Nanobody substitutions against a Flavobacteriales HPt domain

The site on this HPt domain-containing protein from Flavobacteriales posed a problem of mixed chemistry. Its largely helical surface set hydrophobic side chains among hydroxyl groups and charges of both signs, so a binder had to cover greasy patches without stranding their polar neighbours. The binder was a 117-residue nanobody, numbered here sequentially along its chain, as is the target. All structures and binding changes described here were computational predictions, not observations.

Target sequence: MEKLYTRKNLEVIANGDDSFVKLMLETFYSSCRKAMEEVKEALVSEDFETIGKIAHKIKPSVDTVAPALSESVRKVEAIPDNNDVELVQLFVESLSATLDQLQTDLG

Starting nanobody: QVQLAESGGGLVQPGGSLRLSCSASGGDLDFDAMGWYRQAPGKQRELVASILLDPSGKTNYADSVKGRFTISRDNVEKRVYLEMNNLKPEDTAVYYCNAIKGLKQYWGQGTQVTVSS

Predicted starting complex, target first:
């Protein structure tokens, strides 16, 4: 199965401490699941400012763990300026697929 | 600025118990995880225990402390505790509190635990 996330940048941060890499991946999973739920709720209420703030908050983690989503998270960060809901939905779908693979690998 | 403060270290006899506490203050305290590391002289720092601060409260322990140490949390006061039972001389180390928010780590100053007769 094609890998949707990377450990490489975390390995540098952790100085080769594999148990710390695993802990950081678990925190990435938890924080991004929470962020996705908040985005879904904000979409229902059409609160695009909140969606942009959530994207801004998780952007460094996405750049580090799931860099294939780096452009997508920035488009979502800019959503208050254009209201392109399809970009938000695509990001949520892509991040969900990444998190599903990560959860399987973390066991 | 986030600051972590450890307390509860000290000198104890083999078989004894200690309870470490770590409190957080300043800055943004919405951490993703907290935990304890330890470092003995001449050895590498090692993870002792960690706890996720999400609703799962998932814990992890080093094999060397499983069954003897228990990590717990107080999310309201942003505290984490390490209950250490049946202490052994090899548990002697400086214990550091750690917190994680996104990619950032925060560290306490450390508290000495010495297990000796």
């Amino acid at each position: 199965m094609e890998k949707l996330y990377t450990r490489k940048n975390l390995e540098v941060i952790a100085n080769g401490d594999d148990s710390f890499v695993k802990l950081m991946l678990e925190t990435f999973y938890s924080s991004c699941r929470k962020a996705m739920e908040e985005v879904k709720e904000a979409l229902v209420s059409e609160d695009f400012e909140t969606i942009g703030k959530i994207a801004h908050k998780i952007k460094p983690s996405v750049d580090t763990v799931a860099p294939a989503l780096s452009e997508s998270v920035r488009k979502v960060e800019a959503i208050p300026d254009n209201n392109d809901v399809e970009l938000v939905q695509l990001f949520v779908e892509s991040l969900s697929a990444t998190l599903d693979q990560l959860q399987t690998d973390l066991g | 600025q986030v600051q972590l403060a450890e307390s509860g270290g000290g000198l104890v006899q083999p078989g004894g118990s200690l309870r470490l506490s770590c409190s957080a203050s300043g800055g943004d305290l919405d951490f993703d995880a907290m935990g304890w590391y330890r470092q003995a002289p001449g050895k590498q720092r090692e993870l002792v225990a960690s706890i996720l601060l999400d609703p799962s409260g998932k814990t992890n322990y080093a094999d060397s402390v499983k069954g003897r140490f228990t990590i717990s949390r107080d999310n309201v006061e942003k505290r984490v505790y390490l209950e250490m039972n049946n202490l052994k001389p090899e548990d002697t180390a400086v214990y550091y509190c750690n917190a994680i928010k996104g990619l950032k780590q925060y560290w306490g100053q450390g508290t000495q635990v010495t297990v000796s007769s």

At the start, the nanobody's CDR3 lay against the target's F20, L23, M24, P60 and T64, its CDR2 met L23, E26 and S30, and its CDR1 rested on T27. Each design was made from the working design, the best up to that point, and compared with it. Substitutions always refer to the nanobody.

K58R, in CDR2, reduced predicted binding. The lysine had formed a salt bridge with the target's E26, and the arginine variant could not be placed reliably on the target. Since the charge was conserved, the lysine's size or geometry may have mattered too.

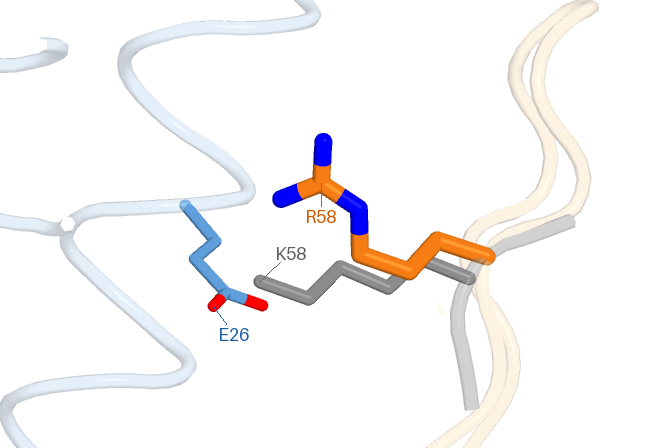
K58R beside the target's E26, with the old side chain in gray, the new one in orange and target residues in blue. Here and below, any dashes link polar atoms that lie close in one sampled model; the discussion ignores those that don't recur across predictions.

A33S + D54L also ranked lower. In CDR1, A33 had grazed the target's L23 and T27, while D54 in CDR2 had leaned on the target's S30 and hydrogen-bonded to it. A leucine side chain cannot make that bond, a plausible cost, but the variant's position was uncertain and neither substitution could be blamed alone.

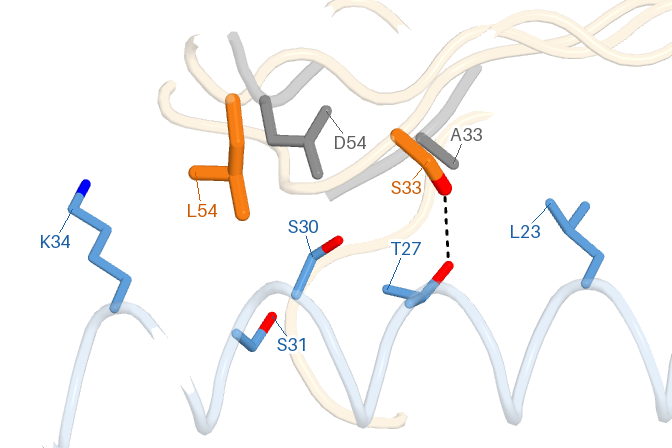
A33S + D54L with the target's L23, T27, S30, S31 and K34.

S50T, in CDR2, left predicted binding essentially unchanged. Serine and threonine both sat against the target's L23, so the extra methyl group seemed to be tolerated without adding anything. The starting nanobody remained the working design.

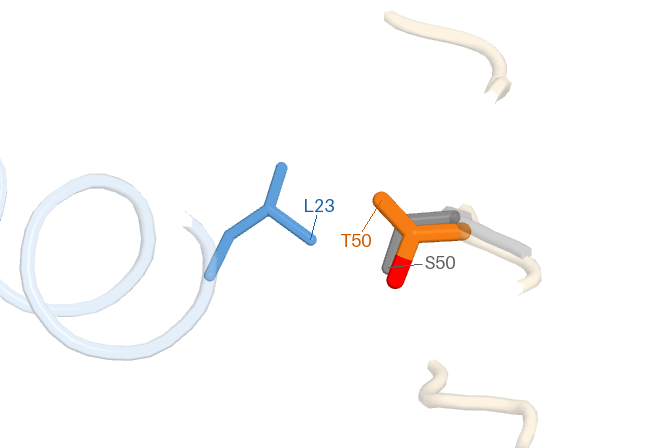
S50T next to the target's L23.

With D30N + D54M, computed binding went down. D30 in CDR1 had been in marginal contact with the target's K34, and methionine at 54 gave up the side-chain hydrogen bond to the target's S30. Removing two negative charges near a lysine may have hurt, although no dependable bound structure emerged to show it.

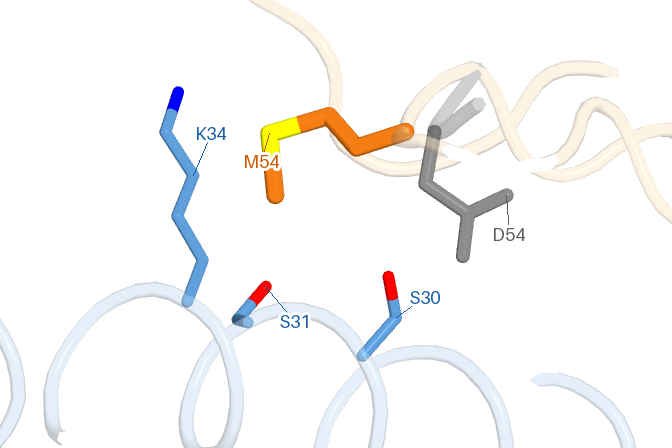
D54M with the target's S30, S31 and K34.

K58Y + L103F was predicted to bind more weakly. Tyrosine could not keep the salt bridge to the target's E26, and phenylalanine replaced a CDR3 leucine that had nestled against the target's M24, P60 and T64. The new contacts were unresolved, and the loss could not be pinned on the phenylalanine, particularly as a change at 58 had already been costly alone.

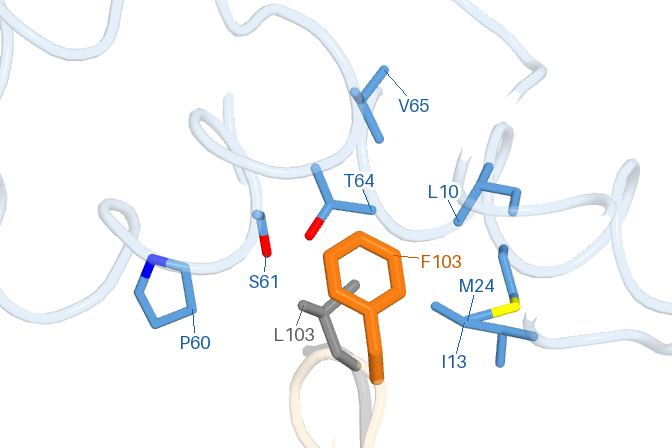
L103F among target residues including M24, P60, S61, T64 and V65.

F31L, in CDR1, ranked about level with the working design and was not kept. The phenylalanine had made no lasting contact with the target, which fitted the neutral result, though the variant's own placement was uncertain.

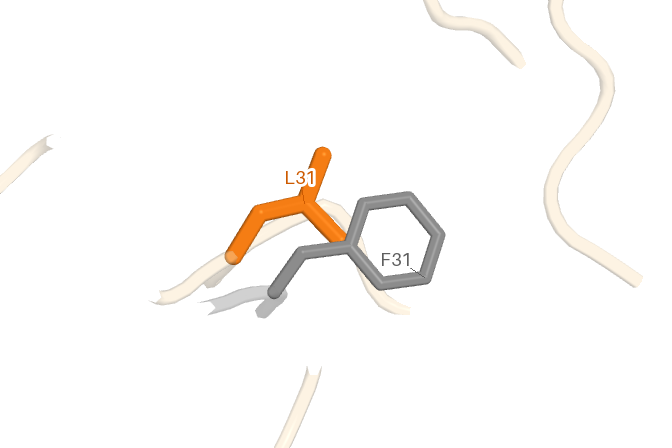
F31L, with no target residue near enough to be drawn.

K101L, in CDR3, improved predicted binding and became part of the working design. Neither lysine nor leucine touched the target consistently, so the contacts did not explain the gain. An effect on loop shape or overall charge was possible.

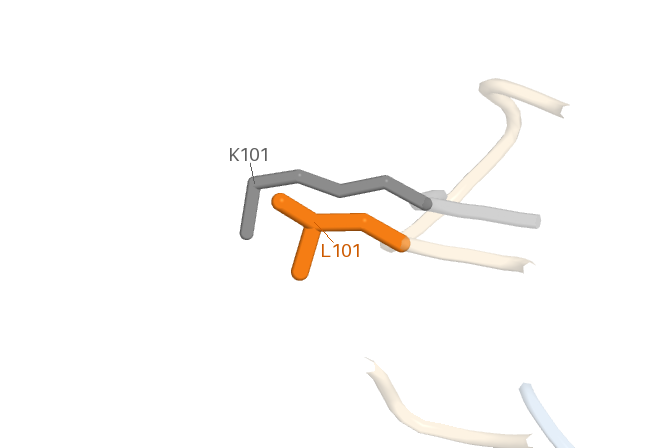
K101L, with no target residue within drawing range.

S50I made computed binding go down sharply. The small serine had fitted against the target's L23, whereas the isoleucine variant found no well-defined way to sit. Given that threonine had been tolerated, the position probably lacked room for a larger side chain or needed its hydroxyl group.

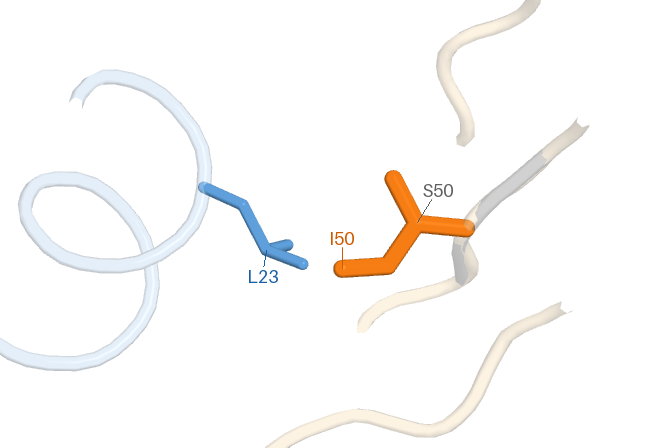
S50I and the target's L23, with the variant laid onto the earlier design's pose.

D30N, this time alone, gave weaker predicted binding. In the working design, D30 now formed a salt bridge with the target's K34. Asparagine has nearly the same shape without the charge, so the result suggested that the charge was what counted, though the variant's contacts could not be read with confidence.

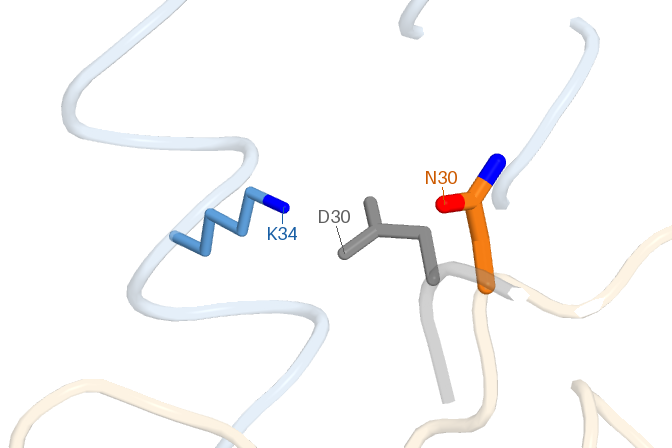
D30N beside the target's K34.

G102S, in CDR3, ranked higher and was carried forward. Glycine had brushed the target's M24, T27 and S61, and serine lightly touched K57 and S61. Next door, the nanobody's L103 settled onto the target's M24 and left P60. With the serine's own contacts so faint, the benefit may have come from restraining or repositioning the loop.

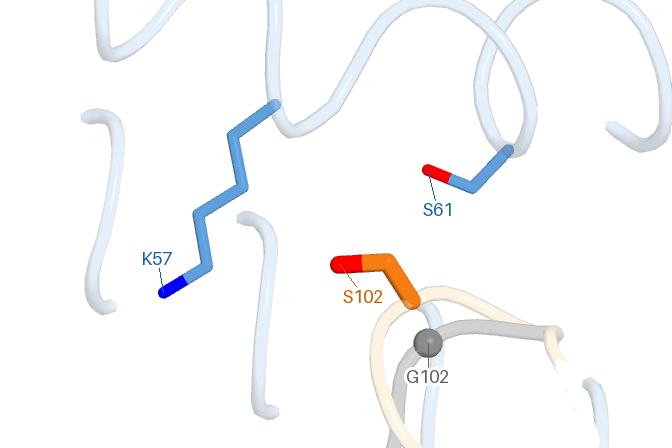
G102S with the target's K57 and S61.

Predicted binding was reduced by D54E. Aspartate had hydrogen-bonded to the target's S30, while the longer glutamate had a backbone-mediated bond to S30 and reached the target's K34 for a salt bridge. The nanobody's S102 also gained a hydrogen bond to the backbone of the target's K57. These additions did not translate into a gain, which suggested that the short aspartate suited S30 better. That reading also fitted the earlier designs with leucine and methionine here.

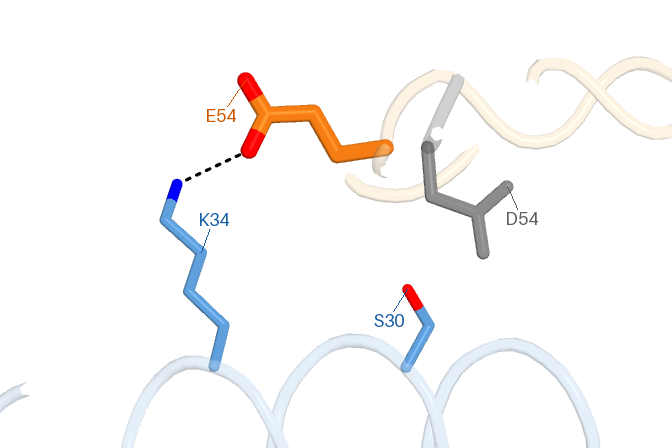
D54E with the target's S30 and K34.

L103W + Q105M, both in CDR3, made computed binding go up, and the pair entered the working design. Leucine had contacted the target's M24, S61 and T64. Tryptophan kept these, extended to F28, P60 and V65, and hydrogen-bonded to T64. Methionine lay on the target's F20 as glutamine had, offering the ring a less polar partner.

Elsewhere, the nanobody's framework residue L47 gained a backbone hydrogen bond with the target's D17, and its N60 met the target's K22 through packing and a hydrogen bond, while its I100 lost touch with the target's T27. Better burial of hydrophobic surface was a likely contributor, but the credit could not be divided between the substitutions.

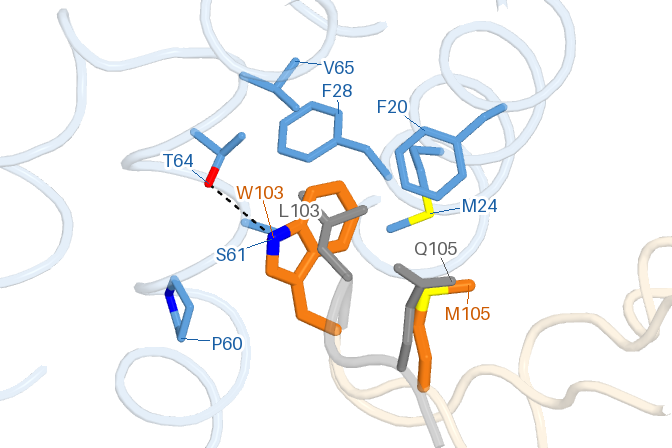
L103W + Q105M with the target's F20, M24, F28, P60, S61, T64 and V65.

S102L + W103L was predicted to bind more tightly and became the working design. Where serine had only skimmed the target's K57, leucine packed against it, presumably along the lysine's hydrocarbon stretch, and made a backbone hydrogen bond with the target's S61. The restored L103 held the target's M24, F28, S61 and T64, giving up P60, V65 and the hydrogen bond to T64. The nanobody's I100 regained the target's T27, and its L47 lost contact with the target's D17, S19 and L23.

Tryptophan was therefore not essential. Two neighbouring leucines may have shared this surface better than a serine and one large ring, although the substitutions were not tested separately.

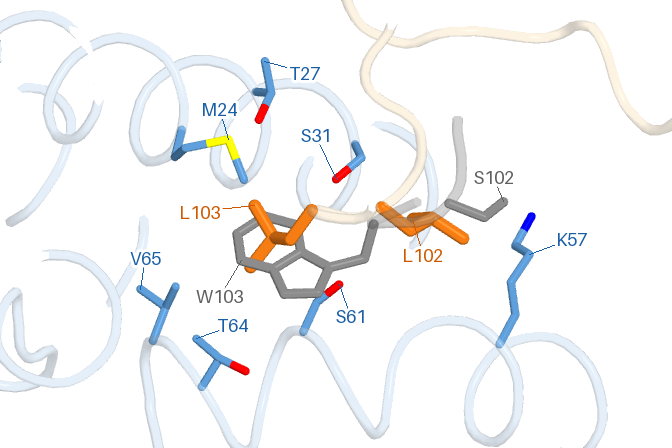
S102L + W103L with target residues including M24, T27, K57, S61 and T64.

D30L + I100R ranked far lower. Leucine removed the charge that paired with the target's K34, and arginine put a charge in CDR3 where isoleucine had covered the target's L23, M24 and T27. Both looked chemically unfavourable, but the model gave no trustworthy arrangement of the complex, and their shares of the loss were unknown.

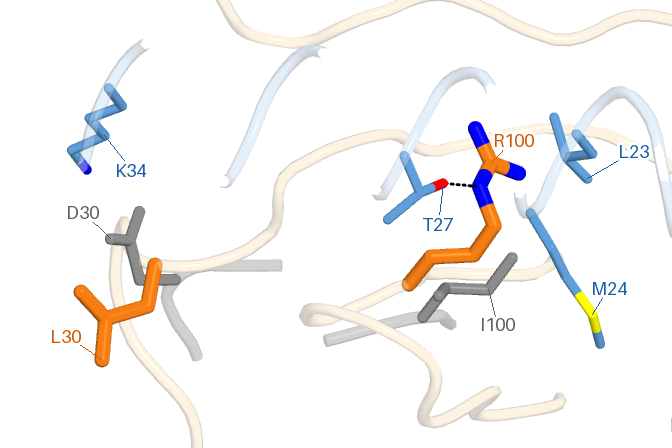
D30L + I100R with the target's L23, M24, T27 and K34.

S50I, made again on the newer working design, once more gave much weaker predicted binding. This time the isoleucine was seen against the target's L23, just as serine had been, and the nanobody's D28 gained a salt bridge with the target's K57. The contacts alone did not account for the drop, but a similar result on two backgrounds strengthened the case for a small hydroxyl-bearing residue at 50.

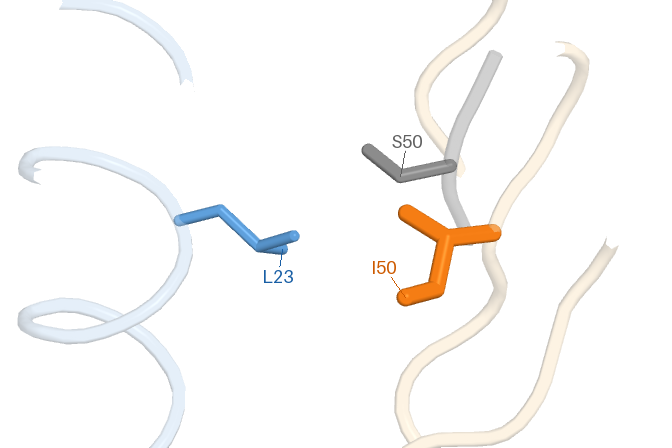
S50I against the target's L23.

With L52W + L102H, predicted binding was greatly reduced. L52 in CDR2 had rested on the target's E26, and L102 had provided the packing on the target's K57 and the backbone bond to S61. Tryptophan may have been too bulky, or histidine a poor replacement for an aliphatic side chain. The variant's binding geometry was too uncertain to tell.

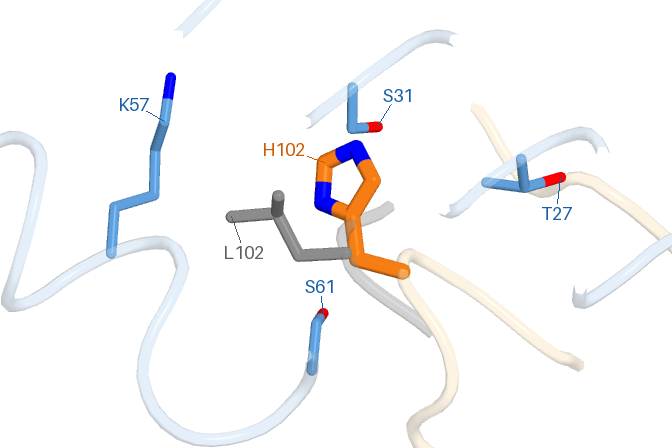
L102H with the target's T27, S31, K57 and S61.

A33M + I100L was predicted to bind far more weakly. Methionine pressed on the target's L23 and T27, which alanine had only grazed, but leucine at 100 kept just T27 and lost isoleucine's hold on L23 and M24. The nanobody's S50 also came away from the target's L23, while its D32 gained a hydrogen bond to the target's S31. Methionine may have crowded its neighbours off the helix, or leucine's different branching may have fitted poorly.

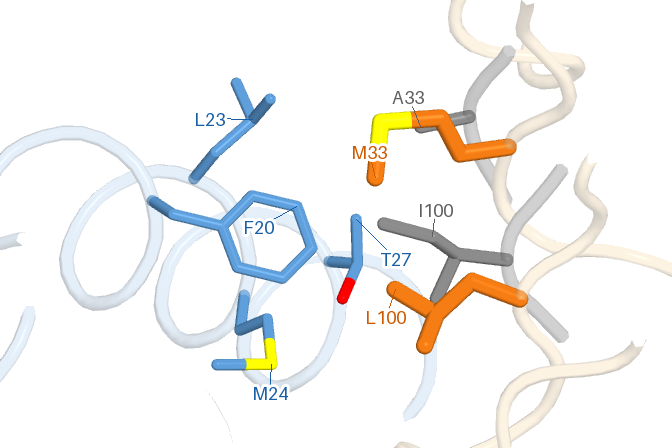
A33M + I100L with the target's F20, L23, M24 and T27.

The best design overall was the one produced by S102L + W103L. It differed from the start by K101L + G102L + Q105M, all in CDR3, and ranked far higher, with a predicted interface of moderate confidence.

Final nanobody: QVQLAESGGGLVQPGGSLRLSCSASGGDLDFDAMGWYRQAPGKQRELVASILLDPSGKTNYADSVKGRFTISRDNVEKRVYLEMNNLKPEDTAVYYCNAILLLKMYWGQGTQVTVSS

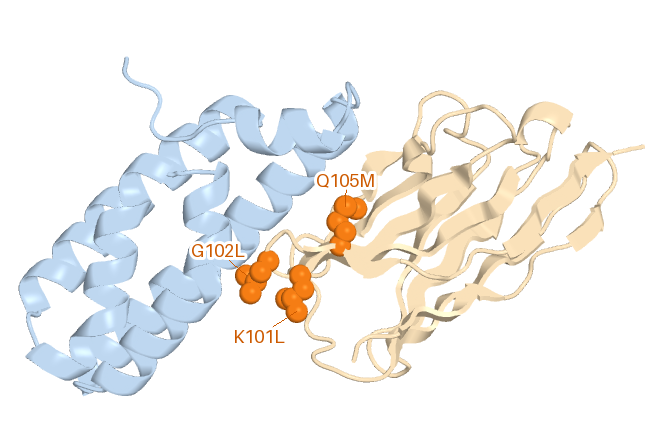
The whole final complex, with the target in pale blue, the nanobody in pale orange and the side chains that differ from the start as orange spheres.

Taken together, the predictions favoured a hydrophobic CDR3 for this target. The nanobody's I100 covered the target's L23, M24 and T27, its L102 lay along K57, its L103 met M24, F28, S61 and T64, and its M105 rested on F20. Medium-sized nonpolar side chains were enough, and leucine was also preferred to lysine at 101 despite making no steady contact. The support for L102 and M105 came from paired substitutions.

Around that patch, the predictions favoured keeping the original polar partners: aspartate at nanobody position 30 for the target's K34, aspartate at 54 for the target's S30, and lysine at 58 for the target's E26, even though that lysine ended up near the like-charged K22 of the target. Position 50, facing the target's L23, suited serine or threonine. The substitutions to avoid were isoleucine at 50, loss of charge at 30, and even the conservative D54E and K58R. Designs that replaced A33, L52 or I100 also ranked lower, though always with a second substitution, so leaving those residues alone was the cautious reading.